Editing a minibinder against PhnA

The starting design was a helical minibinder of 75 residues, and it had no well-defined place on its target, the protein PhnA from Umboniibacter. All the structures and binding outcomes here were computed, and none was measured in an experiment.

The target sequence: MSKGREKHQARLNELSLFGKDLARRSGRKCELCEASGVALKVVEVEPAPKEPDFNYCVFICDSCDDQLRSPKRRDHNHWRCLAQSVWSETPAIQALSIWLVRQIPEDWATDTVEMLFADEHVMQWADTINFDGK

The starting binder: NKLSPEQKAFFKRFAKLTGVASGEEFDEYFEEAIERGEVTYEELEKEVEKFLKKHPKYRNAIKQLRKKAEALAKQ

Structure prediction before any mutation:
């Protein structure tokens, strides 16, 4: 029990060390919705590697994080940003965006899915993401 | 004056990305205009360059569309 809590806290501490570089990469904006002037947090994109890895981390706002984890709370107008983020140069953001946009039942999202292209490893990553337990 | 399969796949998707034409509109109007010499390949490439100057955040999208076009042409 205490070793599991200590290991989890150690992981969070290691992830927090990425915050400066993630703020630089993101331009201090949410990497999904580009919101600025809001608190941003480090989120690991599934499947998380055994060791914390910067390339599996995204820097996103609480609104995006909450909606990723709660399908019923997803506001489809909020997620129009996915039409842009599916083209991200950051593979973790691209994979996450592809995974999510596929689930948005709107014409703009369907059009986005039809147009998108990503390297094979990003497409495979998008297929394995599961933030909502499904 | 005929686009290669790779060029056709790329420009068709570029037109859709920029909102200039749907895939069906591209097949009906733009491809035929190119065959008749009313629009040149060089003019189309200049439009891509102009778009990227105005919208540099789309650089990766254009790169990925070219890769998609290459992949489709190999099928």
């Amino acid at each position: 029990m205490s070793k599991g809590r200590e290991k989890h806290q150690a992981r969070l501490n290691e992830l927090s060390l990425f915050g400066k570089d993630l703020a630089r990469r993101s331009g201090r904006k949410c990497e999904l919705c580009e919101a600025s002037g809001v608190a941003l947090k480090v989120v690991e994109v599934e499947p998380a590697p055994k060791e914390p890895d910067f390339n599996y981390c995204v820097f996103i706002c609480d609104s995006c994080d909450d909606q990723l984890r709660s399908p019923k709370r997803r506001d489809h107008n909020h997620w129009r940003c996915l039409a842009q983020s599916v083209w991200s140069e950051t593979p973790a953001i691209q994979a996450l965006s592809i995974w999510l946009v596929r689930q948005i039942p709107e014409d703009w999202a369907t059009d986005t899915v039809e147009m998108l292209f990503a390297d094979e490893h990003v497409m495979q990553w998008a297929d394995t993401i599961n933030f909502d337990g499904k | 004056n005929k686009l290669s399969p790779e060029q056709k796949a790329f420009f068709k998707r570029f037109a859709k990305l920029t909102g200039v034409a749907s895939g069906e509109e591209f097949d009906e109007y733009f491809e035929e205009a190119i065959e008749r010499g009313e629009v040149t390949y060089e003019e189309l490439e200049k439009e891509v360059e102009k778009f990227l100057k105005k919208h540099p955040k789309y650089r990766n999208a254009i790169k990925q569309l070219r890769k998609k076009a290459e992949a489709l042409a190999k099928q």

Each round edited the best design so far, which we will call the template.

Round 1 made Y41E, in the binder's third helix. Without a settled pose, Y41 had no known partner. The predicted binding verdict was unfavorable. The variant could not be placed reliably either, so no contact explained the loss.

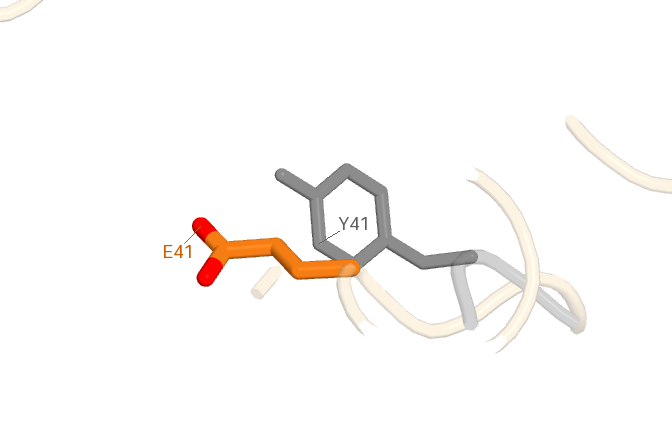
Y41E, with the old binder overlaid on the new pose and no target residue near enough to draw; close-ups show old side chains in gray, new ones in orange and target residues in blue. Throughout, dashed lines are the polar contacts of just the one model drawn; some don't hold up in repeat predictions, and the text doesn't count them.

Round 2 combined N60K, Q64I and K68W, at fourth-helix positions whose partners were equally unknown. The modelled outcome for engagement of the target was a loss, and the pose stayed uncertain.

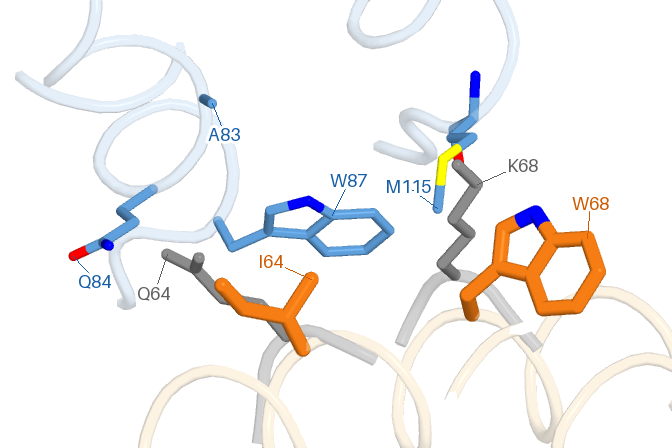
Q64I and K68W near target A83, Q84, W87 and M115, with the old binder overlaid on the new pose.

Round 3 tried A61E, K68N and A71M on the same helix, again with no contacts to go on. When these went into the binder, predicted affinity fell. No clear pose emerged to say why.

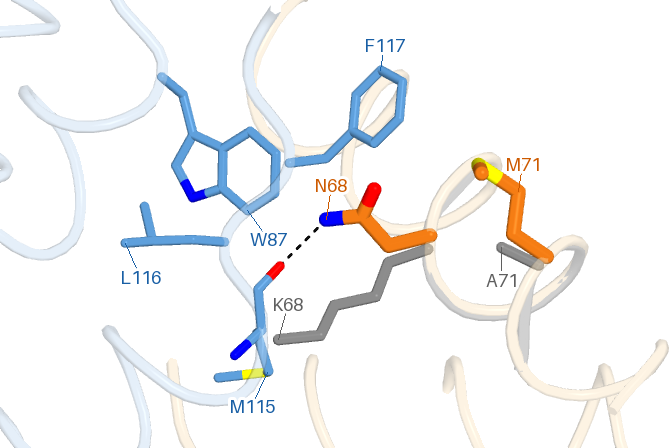
K68N and A71M near target W87, M115, L116 and F117, with the old binder overlaid.

Round 4 joined L17Y in the first helix to N60R and Q64I in the fourth. The short version: binding was predicted to worsen, and the binder's placement remained in doubt.

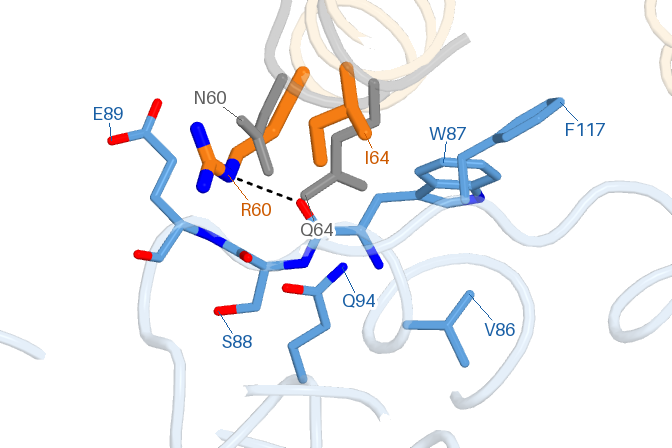
Q64I and N60R near target W87, S88, E89 and Q94.

Round 5 made A61S, adding a hydroxyl to a small fourth-helix residue with no assigned partner. The computed interaction lost strength against the template, which was still the starting design. There was again no dependable interface to interpret.

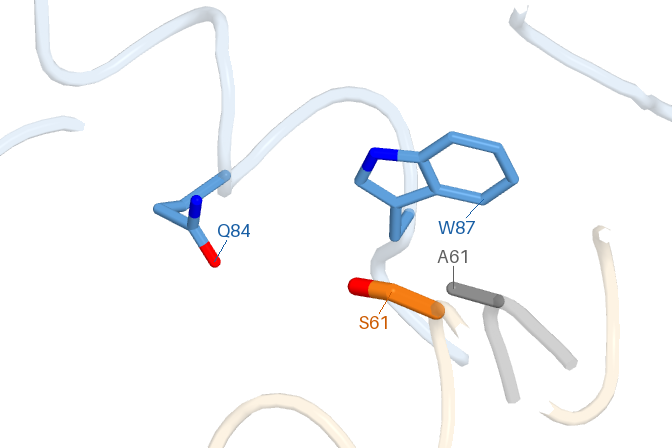
A61S near target Q84 and W87.

Round 6 made V20I, adding a carbon to a first-helix valine that likewise had no defined contacts. The predicted verdict was favorable, and this became the template. The binder now had a definite pose, with I20 resting against target D111 and M115 and making a backbone hydrogen bond to target R80. The longer side chain may have buried enough extra surface to favor one placement.

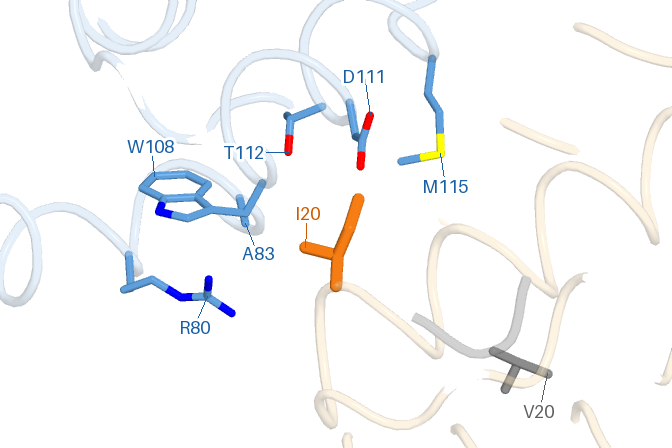
V20I among target R80, W108, D111 and M115, with the old binder overlaid.

Round 7 paired K16R with K68M. In the first helix, K16 had lain against target D111 and M115, while K68 had touched target F117. The modelled outcome was a loss, and the pose became uncertain again. Either arginine's broader tip or the removal of the charge at 68 could have been responsible.

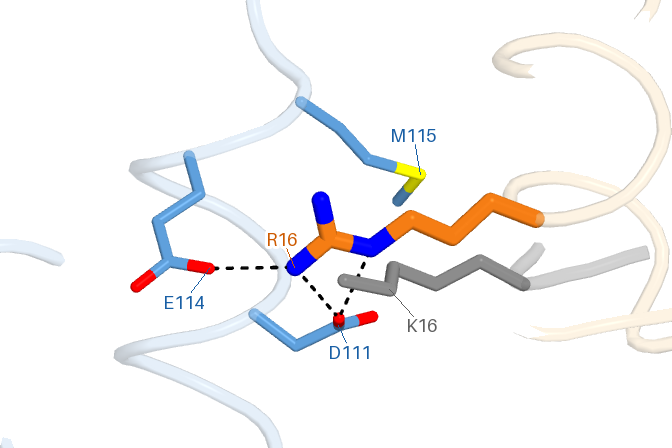
K16R beside target D111, E114 and M115.

Round 8 made R13L, where the first-helix arginine had only grazed target M115. With leucine in the binder, predicted affinity rose, and the edit was kept. L13 also just brushed M115, but the fourth helix gained contacts: binder K67 met target F117, and binder K68 reached target M115 and hydrogen-bonded to the backbone of target E114. The benefit may therefore have come from how the whole binder settled.

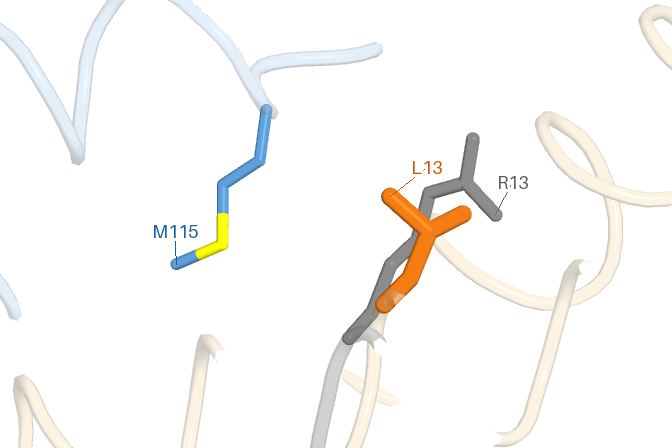
R13L beside target M115.

Round 9 combined A61V and K68A. A61 had sat against target W87. K68 had leaned on target M115 and F117 while hydrogen-bonding to the backbone of target E114, M115 and L116. The short version: far worse predicted binding, with no reliable pose. An alanine side chain cannot make those hydrogen bonds, and valine may have crowded the tryptophan, but the two effects were not separated.

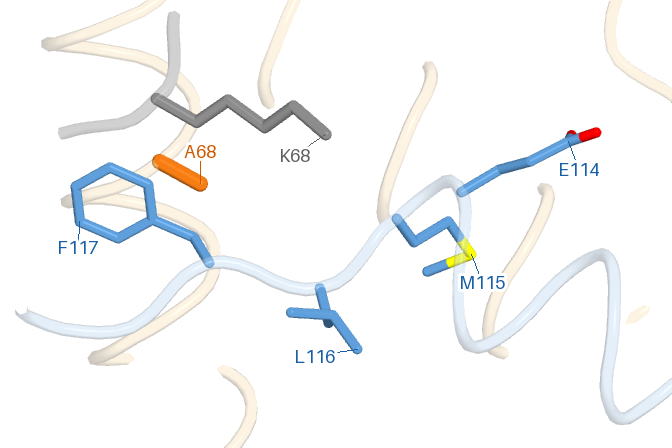
K68A beside target E114, M115, L116 and F117.

Round 10 made I20K, replacing the isoleucine that touched target D111 and M115. The computed interaction kept about the strength of the template, which retained I20. K20 formed a salt bridge with target D111. Elsewhere, binder Q64 met target F117 and binder K67 paired with target D119, while binder K57 and Y58 lost their packing against target E34 and Q84, respectively. The gains and losses plausibly cancelled.

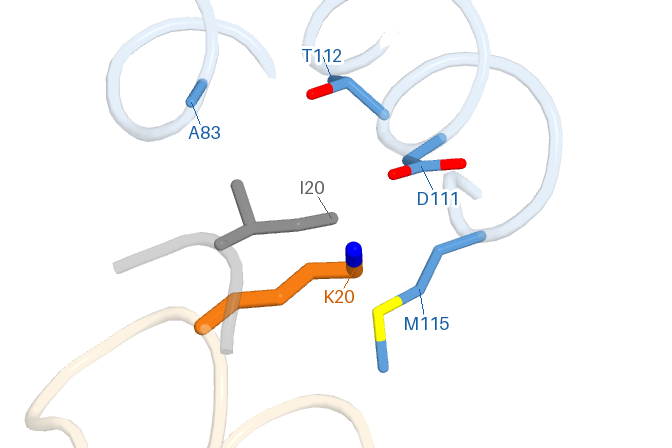
I20K among target A83, D111, T112 and M115.

Round 11 made A71Q, at a fourth-helix alanine resting on target F117. The predicted verdict was unfavorable. Q71 still touched F117, and binder Q64 joined it there, while binder K57 lost its packing with target E34. A polar amide may have been a poor match for that aromatic ring.

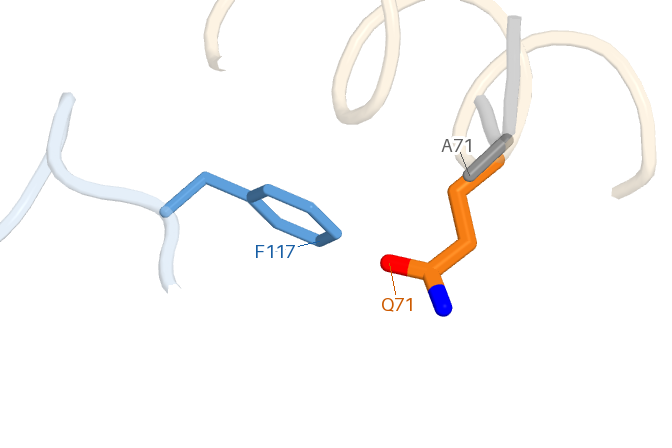
A71Q beside target F117.

Round 12 combined L17A and K68H. L17 had pressed against target M115, and K68 had held the target stretch from E114 to F117. The modelled outcome was a large loss, and the binder no longer had a clear seat. Alanine offers less hydrophobic surface than leucine, and histidine lacks lysine's reach, so either edit or both could have mattered.

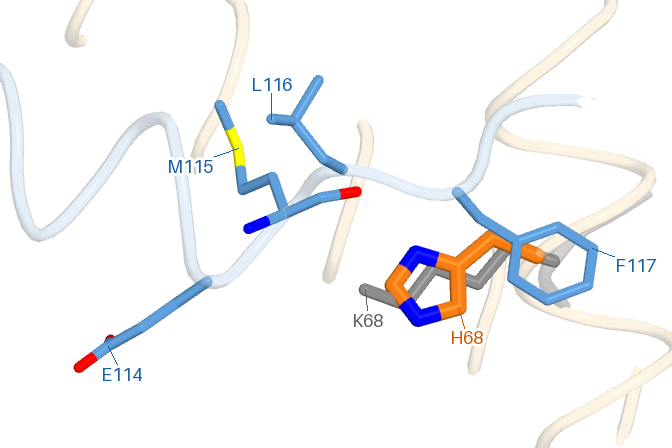
K68H beside target E114, M115, L116 and F117.

Round 13 paired Y29E with A71V. Binder Y29, in the second helix, had no consistent contact with the target, whereas A71 touched target F117. When both went in, predicted affinity rose, and both were carried forward. E29 made no lasting contact either, V71 lay against F117, and binder I20 regained the backbone hydrogen bond to target R80, which had lapsed. Valine's nonpolar bulk probably suited the ring better than glutamine had, though Y29E may have contributed indirectly.

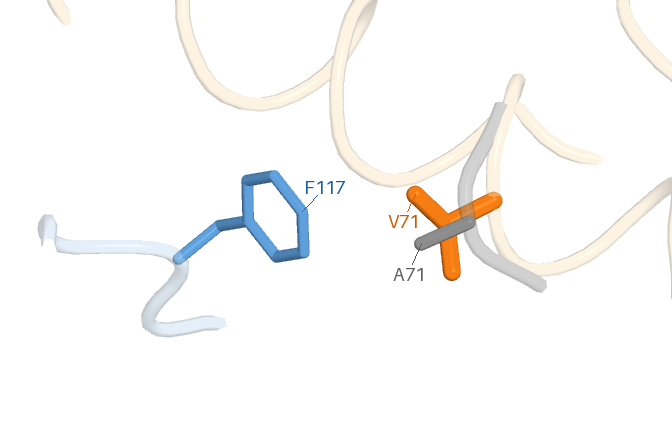
A71V beside target F117.

Round 14 made T40S, in a binder loop that did not regularly touch the target. The short version: essentially no change in predicted binding, so T40 stayed. Serine also remained outside the interface, and a hydrogen bond from binder Q64 to target Q94 disappeared at little apparent cost.

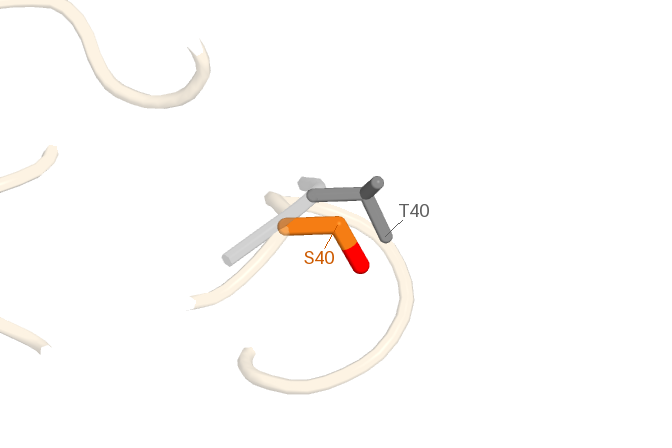
T40S, with no target residue near enough to draw.

Round 15 made A15V, at a first-helix position with no regular target partner. The computed interaction lost strength against the template. V15 found no partner either, so the contacts did not explain the result.

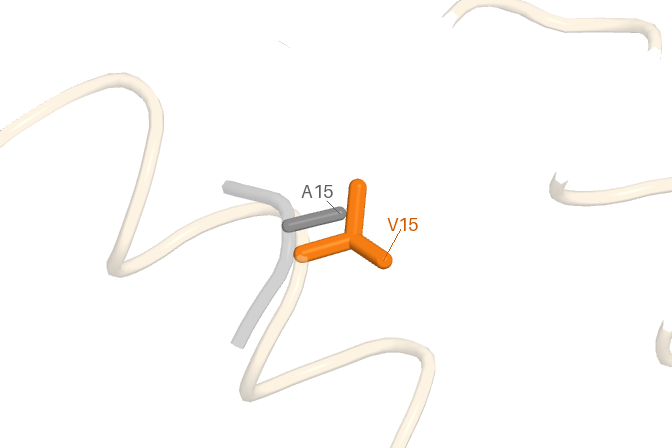
A15V, with no target residue within drawing range.

Round 16 combined A15V and S22L in the first helix with F30M in the second. None of the old residues had kept up contact with the target. The predicted verdict was favorable, and all three edits entered the template. The new residues also stayed off the interface, but binder I20 now reached target W108, while binder K68 lost its hydrogen bond to the backbone of target M115. Since A15V alone had hurt, S22L, F30M or both presumably made the difference, perhaps by adjusting how the helices fitted together.

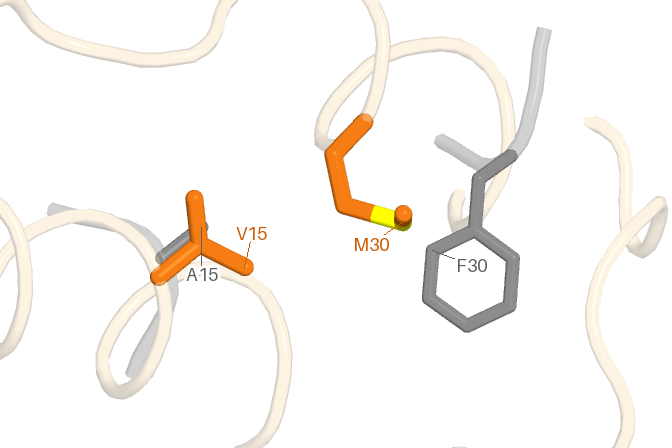
A15V and F30M, with no target residue near enough to draw.

That design was the best overall, with a well-defined interface and far better predicted binding than the start. It carried R13L, A15V, V20I, S22L, Y29E, F30M and A71V.

Its sequence: NKLSPEQKAFFKLFVKLTGIALGEEFDEEMEEAIERGEVTYEELEKEVEKFLKKHPKYRNAIKQLRKKAEVLAKQ

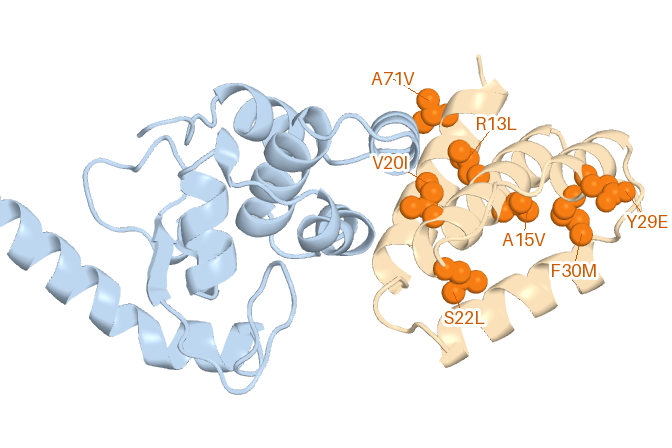
The final complex, with the target in pale blue, the binder in pale orange and side chains that differ from the start as orange spheres.

So what did this target want? The predictions favored nonpolar cover for target W87, M115 and F117, supplied mainly by the binder's first and fourth helices. Binder L13, L17 and L65 gathered on M115. Binder L17, Y58, Q64, L65 and the small A61 surrounded W87. Against F117, the better designs had alanine or valine at binder position 71. Position 20 did better with isoleucine than valine, and about equally well with a lysine paired to target D111.

Polar contacts completed the modelled interface. Binder K16 and K57 formed salt bridges with target D111 and E34, respectively. Binder N60 hydrogen-bonded to the backbone of target W87, and binder Q64 to target Q94. Binder K68 offered both a long chain to lie along target M115 and F117 and an amine for the backbone of target E114 and L116.

The predictions disfavored glutamine at binder position 71, valine at 15 on its own and, before the pose settled, serine at 61 and glutamate at 41. Every variant that replaced binder K16, L17 or K68 also fared worse. Those replacements always came with other edits, but the cautious reading is to keep both lysines and the leucine.